The binder covers a mostly helical patch on a bacterial thiamine phosphate synthase/TenI domain-containing protein, where exposed hydrophobic side chains lie among lysines and arginines. All structures and binding effects here are model predictions, with no experiment behind them.

Target sequence: MMHINNLKKYYFINEFDYTHLINLNKNISFIWRNKDKETSIKTLIELRDFCKKNQRCFYISNDIKLARKLDADGVYISSSNKNLNLKTTTSKKKFRILGSAHNLKEIKIKELQKTEEIFLSPLFKKKTNQQLNIFRYLKLRATTKMNDISLGGINNKNLKKLNMIKPFGFAGISYFE

Starting design, a 63-residue minibinder: MKKVEEYILEDYGMTQETVDFLRREIPDEDDFDFMIYLNFEKGYTVDELFSILKVYKDEYGLN

Structure prediction before any mutation:
Amino acid sequence: MMHINNLKKYYFINEFDYTHLINLNKNISFIWRNKDKETSIKTLIELRDFCKKNQRCFYISNDIKLARKLDADGVYISSSNKNLNLKTTTSKKKFRILGSAHNLKEIKIKELQKTEEIFLSPLFKKKTNQQLNIFRYLKLRATTKMNDISLGGINNKNLKKLNMIKPFGFAGISYFE
Amino acid sequence: MKKVEEYILEDYGMTQETVDFLRREIPDEDDFDFMIYLNFEKGYTVDELFSILKVYKDEYGLN
Repeated sequence: MMHINNLKKYYFINEFDYTHLINLNKNISFIWRNKDKETSIKTLIELRDFCKKNQRCFYISNDIKLARKLDADGVYISSSNKNLNLKTTTSKKKFRILGSAHNLKEIKIKELQKTEEIFLSPLFKKKTNQQLNIFRYLKLRATTKMNDISLGGINNKNLKKLNMIKPFGFAGISYFE
Repeated sequence: MKKVEEYILEDYGMTQETVDFLRREIPDEDDFDFMIYLNFEKGYTVDELFSILKVYKDEYGLN
């Protein structure tokens, strides 16, 4: 039997809201994702300092150099990032590579980028009423040995459907707000 | 991916009746083979397969 509380959990954020983040369970990791807005380095330093003080993990989207400057726990590589020349030079601290994929081609790219955990999306869609086929999710996951993170429209109403999937973890935005 | 005939059903809590039912309910041979794979290789129970079958039929319009 799968226990939801034992799953890895990733929360996508684009702002630093101390009051909200401090009240979240410590096993929730943060992924900074701010696609179209310039992010203040001061704000990211606040996130880093918060995470170090409060024993939380955080990841920067796509920008490996910035992730290293901030001493992040790693980087999240979006599905659209197909760069095979990413420099993941290790520091003395473990640096993890997360990535997302929608299909087999993107999974293969993420494997070449040396991704450790693969975010398979979209699983459920709020706006379109289009649910990704749970069966297709299972078939896609079967093509890789990477640990899977379920992503896309996960909320309290559909969370129990993860029992059919038995993922390594899940990720979201609204579920954690 | 192994075919269902390559497995010893009793080792996995599967019966020939259940296999025959799944084969009738899943017209696509590759999808059927994958359903069997979930039981034999990934440890899904027969009850869990039936839950997935319900989702499969709803998603592909097979009622």

The binder's second and third helices and the loop between them face target I134, F135, L138, A142 and M164, along with the basic K139, R141 and K166. Each variant is made from, and compared with, the best design so far, called the reference. All replacements are in the binder.

K42→R, in helix 2, leaves predicted affinity about the same. The lysine has no steady target contact, and the arginine brings its positive charge near target R141. Binder Y60 gains a hydrogen bond to target R136, but the starting design remains the reference.

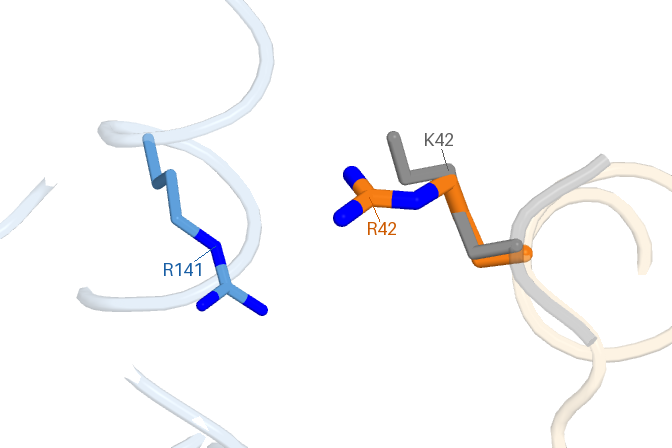
K42→R beside target R141, with the old side chain gray, the new one orange and the target blue. Only one of the repeated predictions is pictured each time, with dashes for its possible hydrogen bonds; the text follows the consensus of the predictions, so the two can differ.

V55→A, in helix 3, is predicted to weaken binding. Valine packs against target I134 and M164, whereas alanine keeps neither contact, probably because a single methyl group cannot reach them.

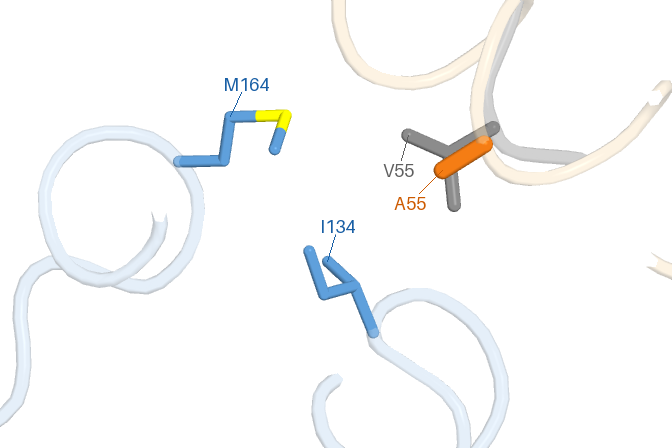
V55→A with target I134 and M164.

With F34→Y, in helix 2, the design scores far below the reference. The phenylalanine lies against target F135, L138, K139 and A142, and with tyrosine the model cannot place the binder reliably. The added hydroxyl may be hard to accommodate in this largely nonpolar site.

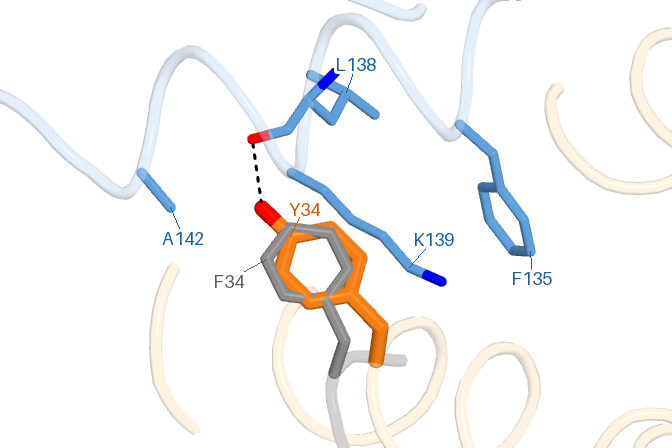
F34→Y with target F135, L138, K139 and A142.

Y44→G and Y60→D together are predicted to impair binding severely, leaving no dependable binding arrangement. Y44, in the loop, hydrogen-bonds to target R141 and the backbone of M164 and I165, and rests against K166. Y60, in helix 3, has no steady contact. Losing Y44 is the likelier cause, though the pair does not separate the two.

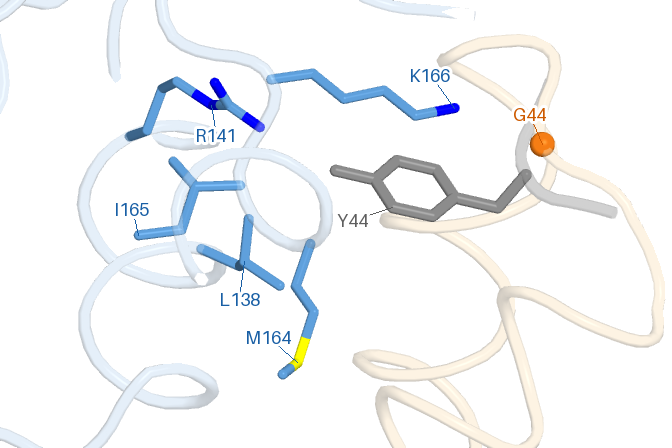
Y44→G, overlaid on the reference pose, with target R141, M164, I165 and K166.

Y60→S alone scores level with the reference and is not kept. Neither side chain touches the target consistently, so the ring appears dispensable in this design.

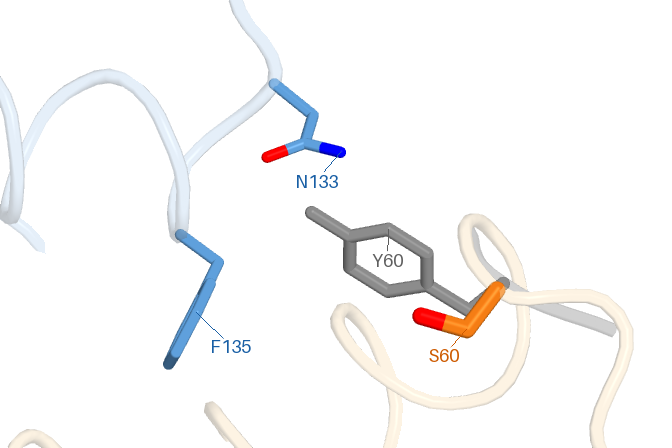
Y60→S near target N133 and F135.

For L38→E with E59→F, predicted affinity is far lower and the binder's position becomes uncertain. L38, in helix 2, only grazes target L138, while E59, in helix 3, packs against target N133. A charge beside a leucine or a bulky ring at a polar edge could each be responsible.

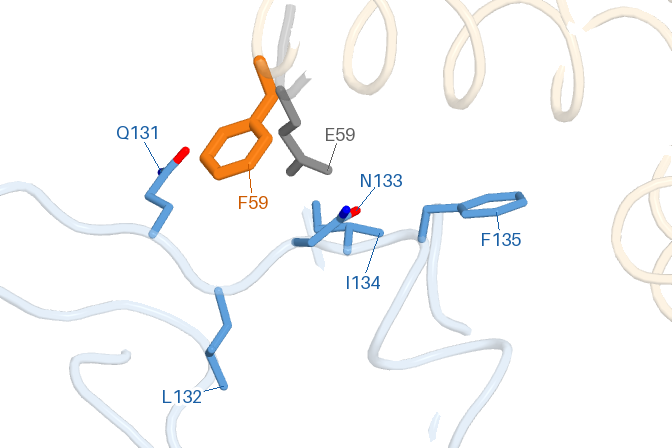
E59→F, overlaid on the reference pose, with target N133, I134 and F135.

Combining Y44→N with V55→A scores far below the reference, with no trustworthy model of the complex. V55→A alone is less damaging, which suggests that asparagine adds to the loss. Although polar, it is probably too short to reproduce the tyrosine's hydrogen bonds and packing.

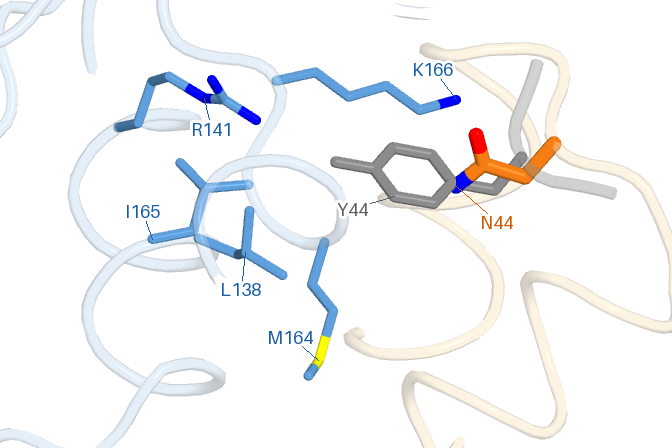
Y44→N, overlaid on the reference pose, with target R141, M164, I165 and K166.

S51→P, in helix 3, is predicted to strengthen binding. Serine only brushes target M164, whereas the nonpolar proline ring packs against it. Binder I52 also gains contact with target L138, and V55 with target N133, suggesting that the helix seats more closely. This variant becomes the reference.

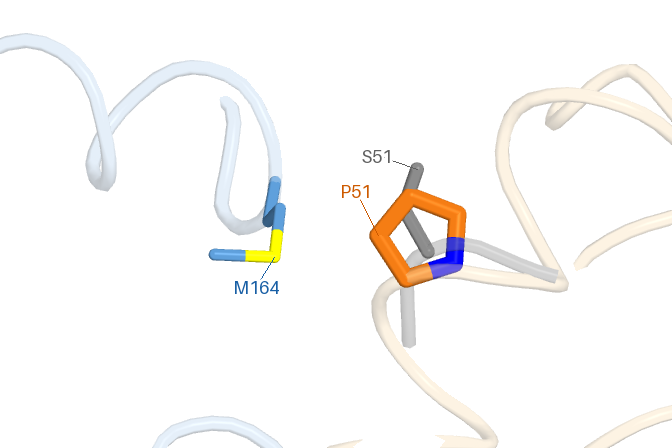
S51→P with target M164.

F34→V is predicted to weaken binding sharply, and the binder no longer docks convincingly. Valine is much smaller than the ring that spans target F135, L138, K139 and A142, and in this background the lost packing apparently goes uncompensated.

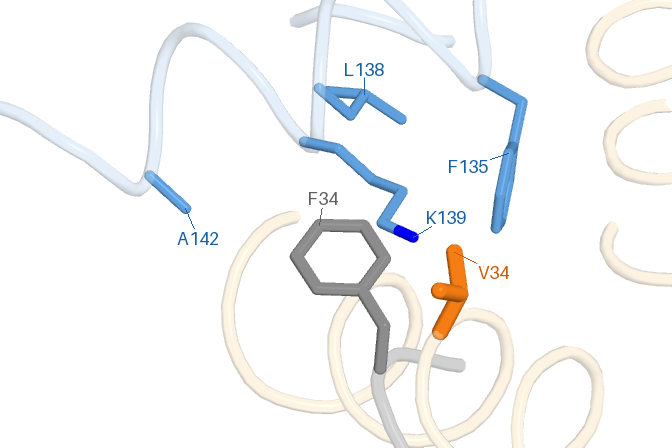
F34→V, overlaid on the reference pose, with target F135, L138, K139 and A142.

Predicted affinity is lower with E48→D, in helix 3. Both acids form a salt bridge with target K166, so the contacts do not account for the loss. The shorter aspartate may make the bridge with poorer geometry.

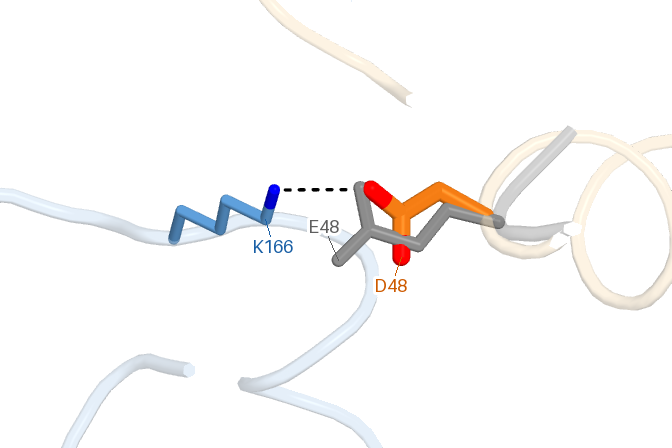
E48→D with target K166.

F34→V together with K42→R scores above the reference. V34 retains target F135 and K139 but gives up L138 and A142, which binder L38 and Y37 respectively take over. R42 now packs against target R141 despite their like charges, while the contacts of P51 with target M164 and V55 with target N133 fade.

Neither replacement helps in its earlier solo variant, so the gain appears to depend on the combination, perhaps through a repacking of helix 2. Both are carried forward with P51.

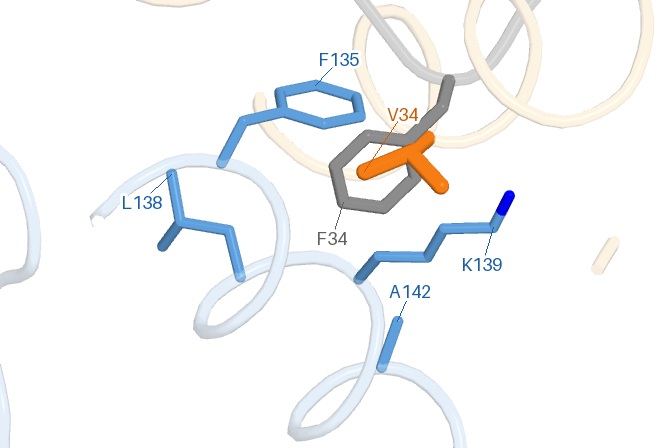
F34→V with target F135, L138, K139 and A142.

I8→N, in a loop away from the interface, is predicted to improve binding and joins the reference. Neither residue has a steady target contact, so the contacts offer no explanation. An effect on the binder's own fold is possible.

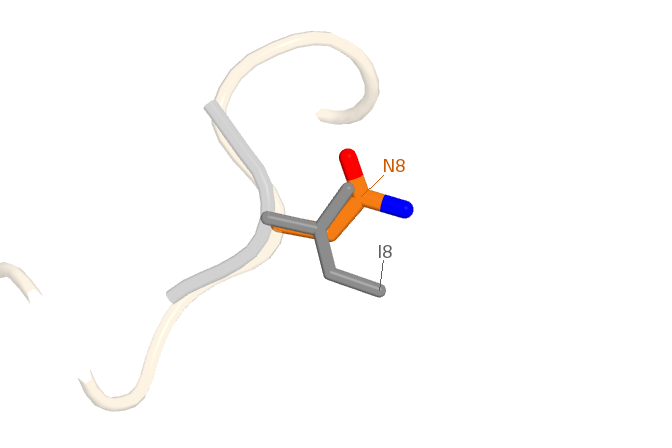
I8→N, with no target residue close enough to be drawn.

R42→F with Y44→R scores far below the reference, and the model finds no reliable placement. The pair removes both the R42 packing on target R141 and the Y44 hydrogen bonds. It also puts a positive charge between target R141 and K166, which may repel it, though neither replacement can be blamed alone.

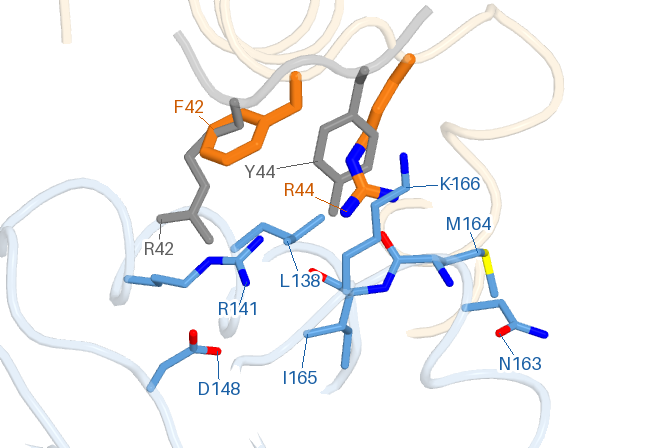
R42→F and Y44→R, overlaid on the reference pose, with target R141, M164, I165 and K166.

L38→I is predicted to impair binding. The leucine now packs against target L138, which isoleucine hardly reaches. The two are equal in size, so branching closer to the backbone probably costs the contact.

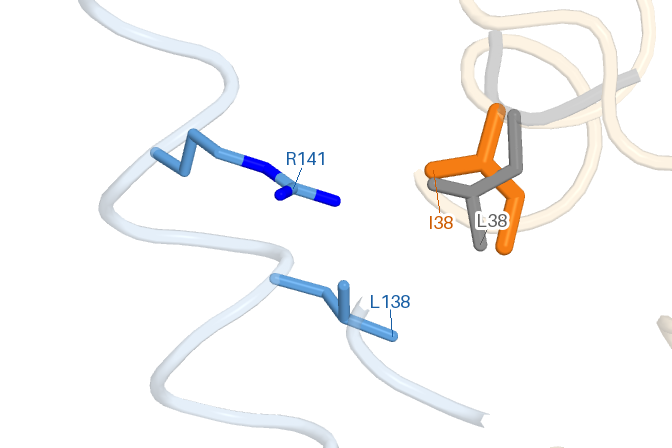
L38→I with target L138 and R141.

P51→N makes little difference to predicted affinity, and proline stays. In this reference, both residues merely skim target M164, so the earlier advantage of proline may depend on the surrounding packing.

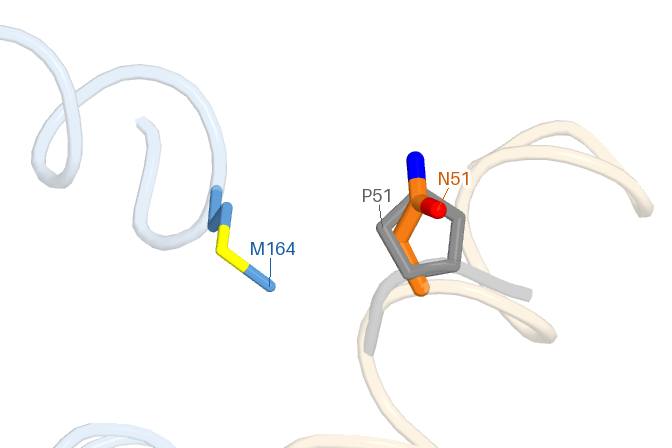
P51→N with target M164.

With M35→Y, in helix 2, predicted affinity is much lower. Tyrosine still packs on target F135, but the binder shifts. D31 loses its contact with target F135 and its salt bridge to K139, and Y37 leaves target A142. Binder M1, I26 and D28 gain contacts with target K139, F135 and R136 respectively, without making up the loss. The rigid ring probably cannot fit where flexible methionine does.

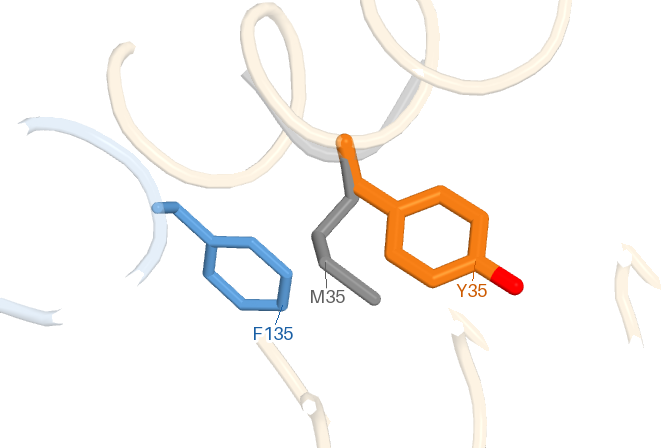
M35→Y with target F135, the earlier binder overlaid on the new pose.

E48→Q plus Y56→I is predicted to weaken binding greatly, leaving the complex poorly defined. Glutamine lacks the charge for the salt bridge to target K166, and isoleucine replaces a helix 3 ring that packs on target F135. Either loss could matter.

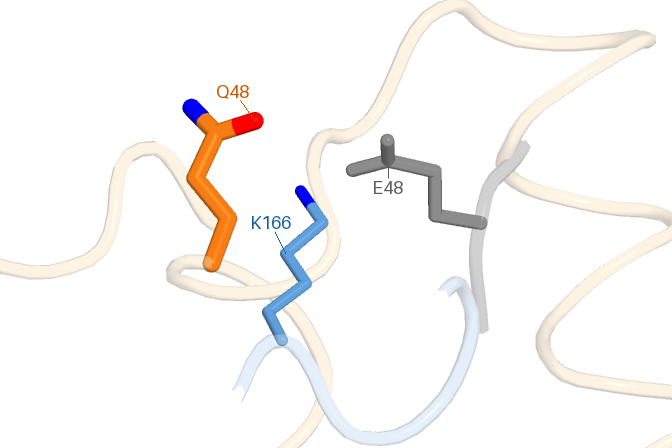
E48→Q, overlaid on the reference pose, with target K166.

Y56→F scores far below the reference. Both rings pack on target F135 and only the hydroxyl is lost, so the target contacts leave the size of the drop unexplained.

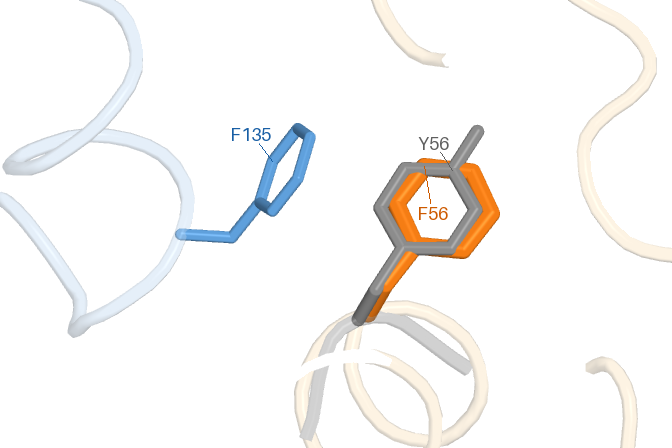
Y56→F with target F135.

The best design carries I8→N, F34→V, K42→R and S51→P. It scores far above the start, and its interface is predicted with confidence.

Final design: MKKVEEYNLEDYGMTQETVDFLRREIPDEDDFDVMIYLNFERGYTVDELFPILKVYKDEYGLN

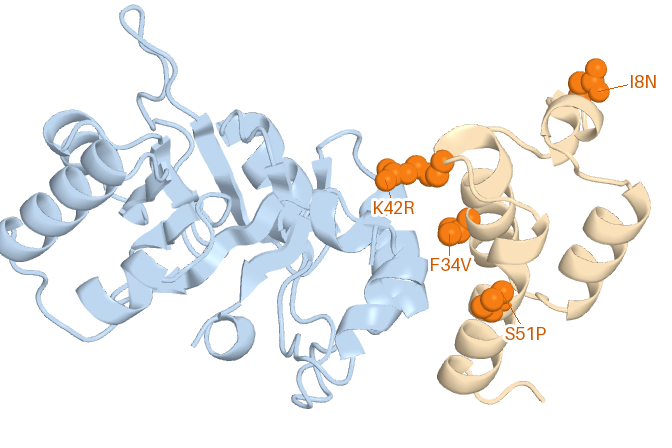
The final complex, with the target pale blue, the binder pale orange and the side chains that differ from the start as orange spheres.

The predictions favor a binder that surrounds target F135 and covers the neighboring hydrophobic residues with closely fitted side chains. Flexible M35 and Y56, with its hydroxyl, are preferred at F135, which binder D31, V34, E59 and Y60 also contact. L38 and I52 cover target L138, Y37 covers A142, and V55 reaches I134 and M164. Position 34 works as phenylalanine, or as valine when accompanied by R42.

Around this core, the predictions favor Y44 for its hydrogen bonds to target R141 and the backbone of M164 and I165, although every variant lacking it also has a second replacement. Acidic residues meet the target's lysines, D31 at K139 and E48 at K166, where glutamate is preferred to aspartate. E59 hydrogen-bonds to the backbone of target I134 and F135. Away from the interface, asparagine is favored over isoleucine at position 8, while positions 51 and 60 each tolerate a small polar residue in the background tested.

The replacements to avoid, on these predictions, are tyrosine at 34 or 35, valine at 34 without R42, isoleucine at 38, alanine at 55 and phenylalanine at 56. Even chemically conservative changes can lower predicted affinity on this surface.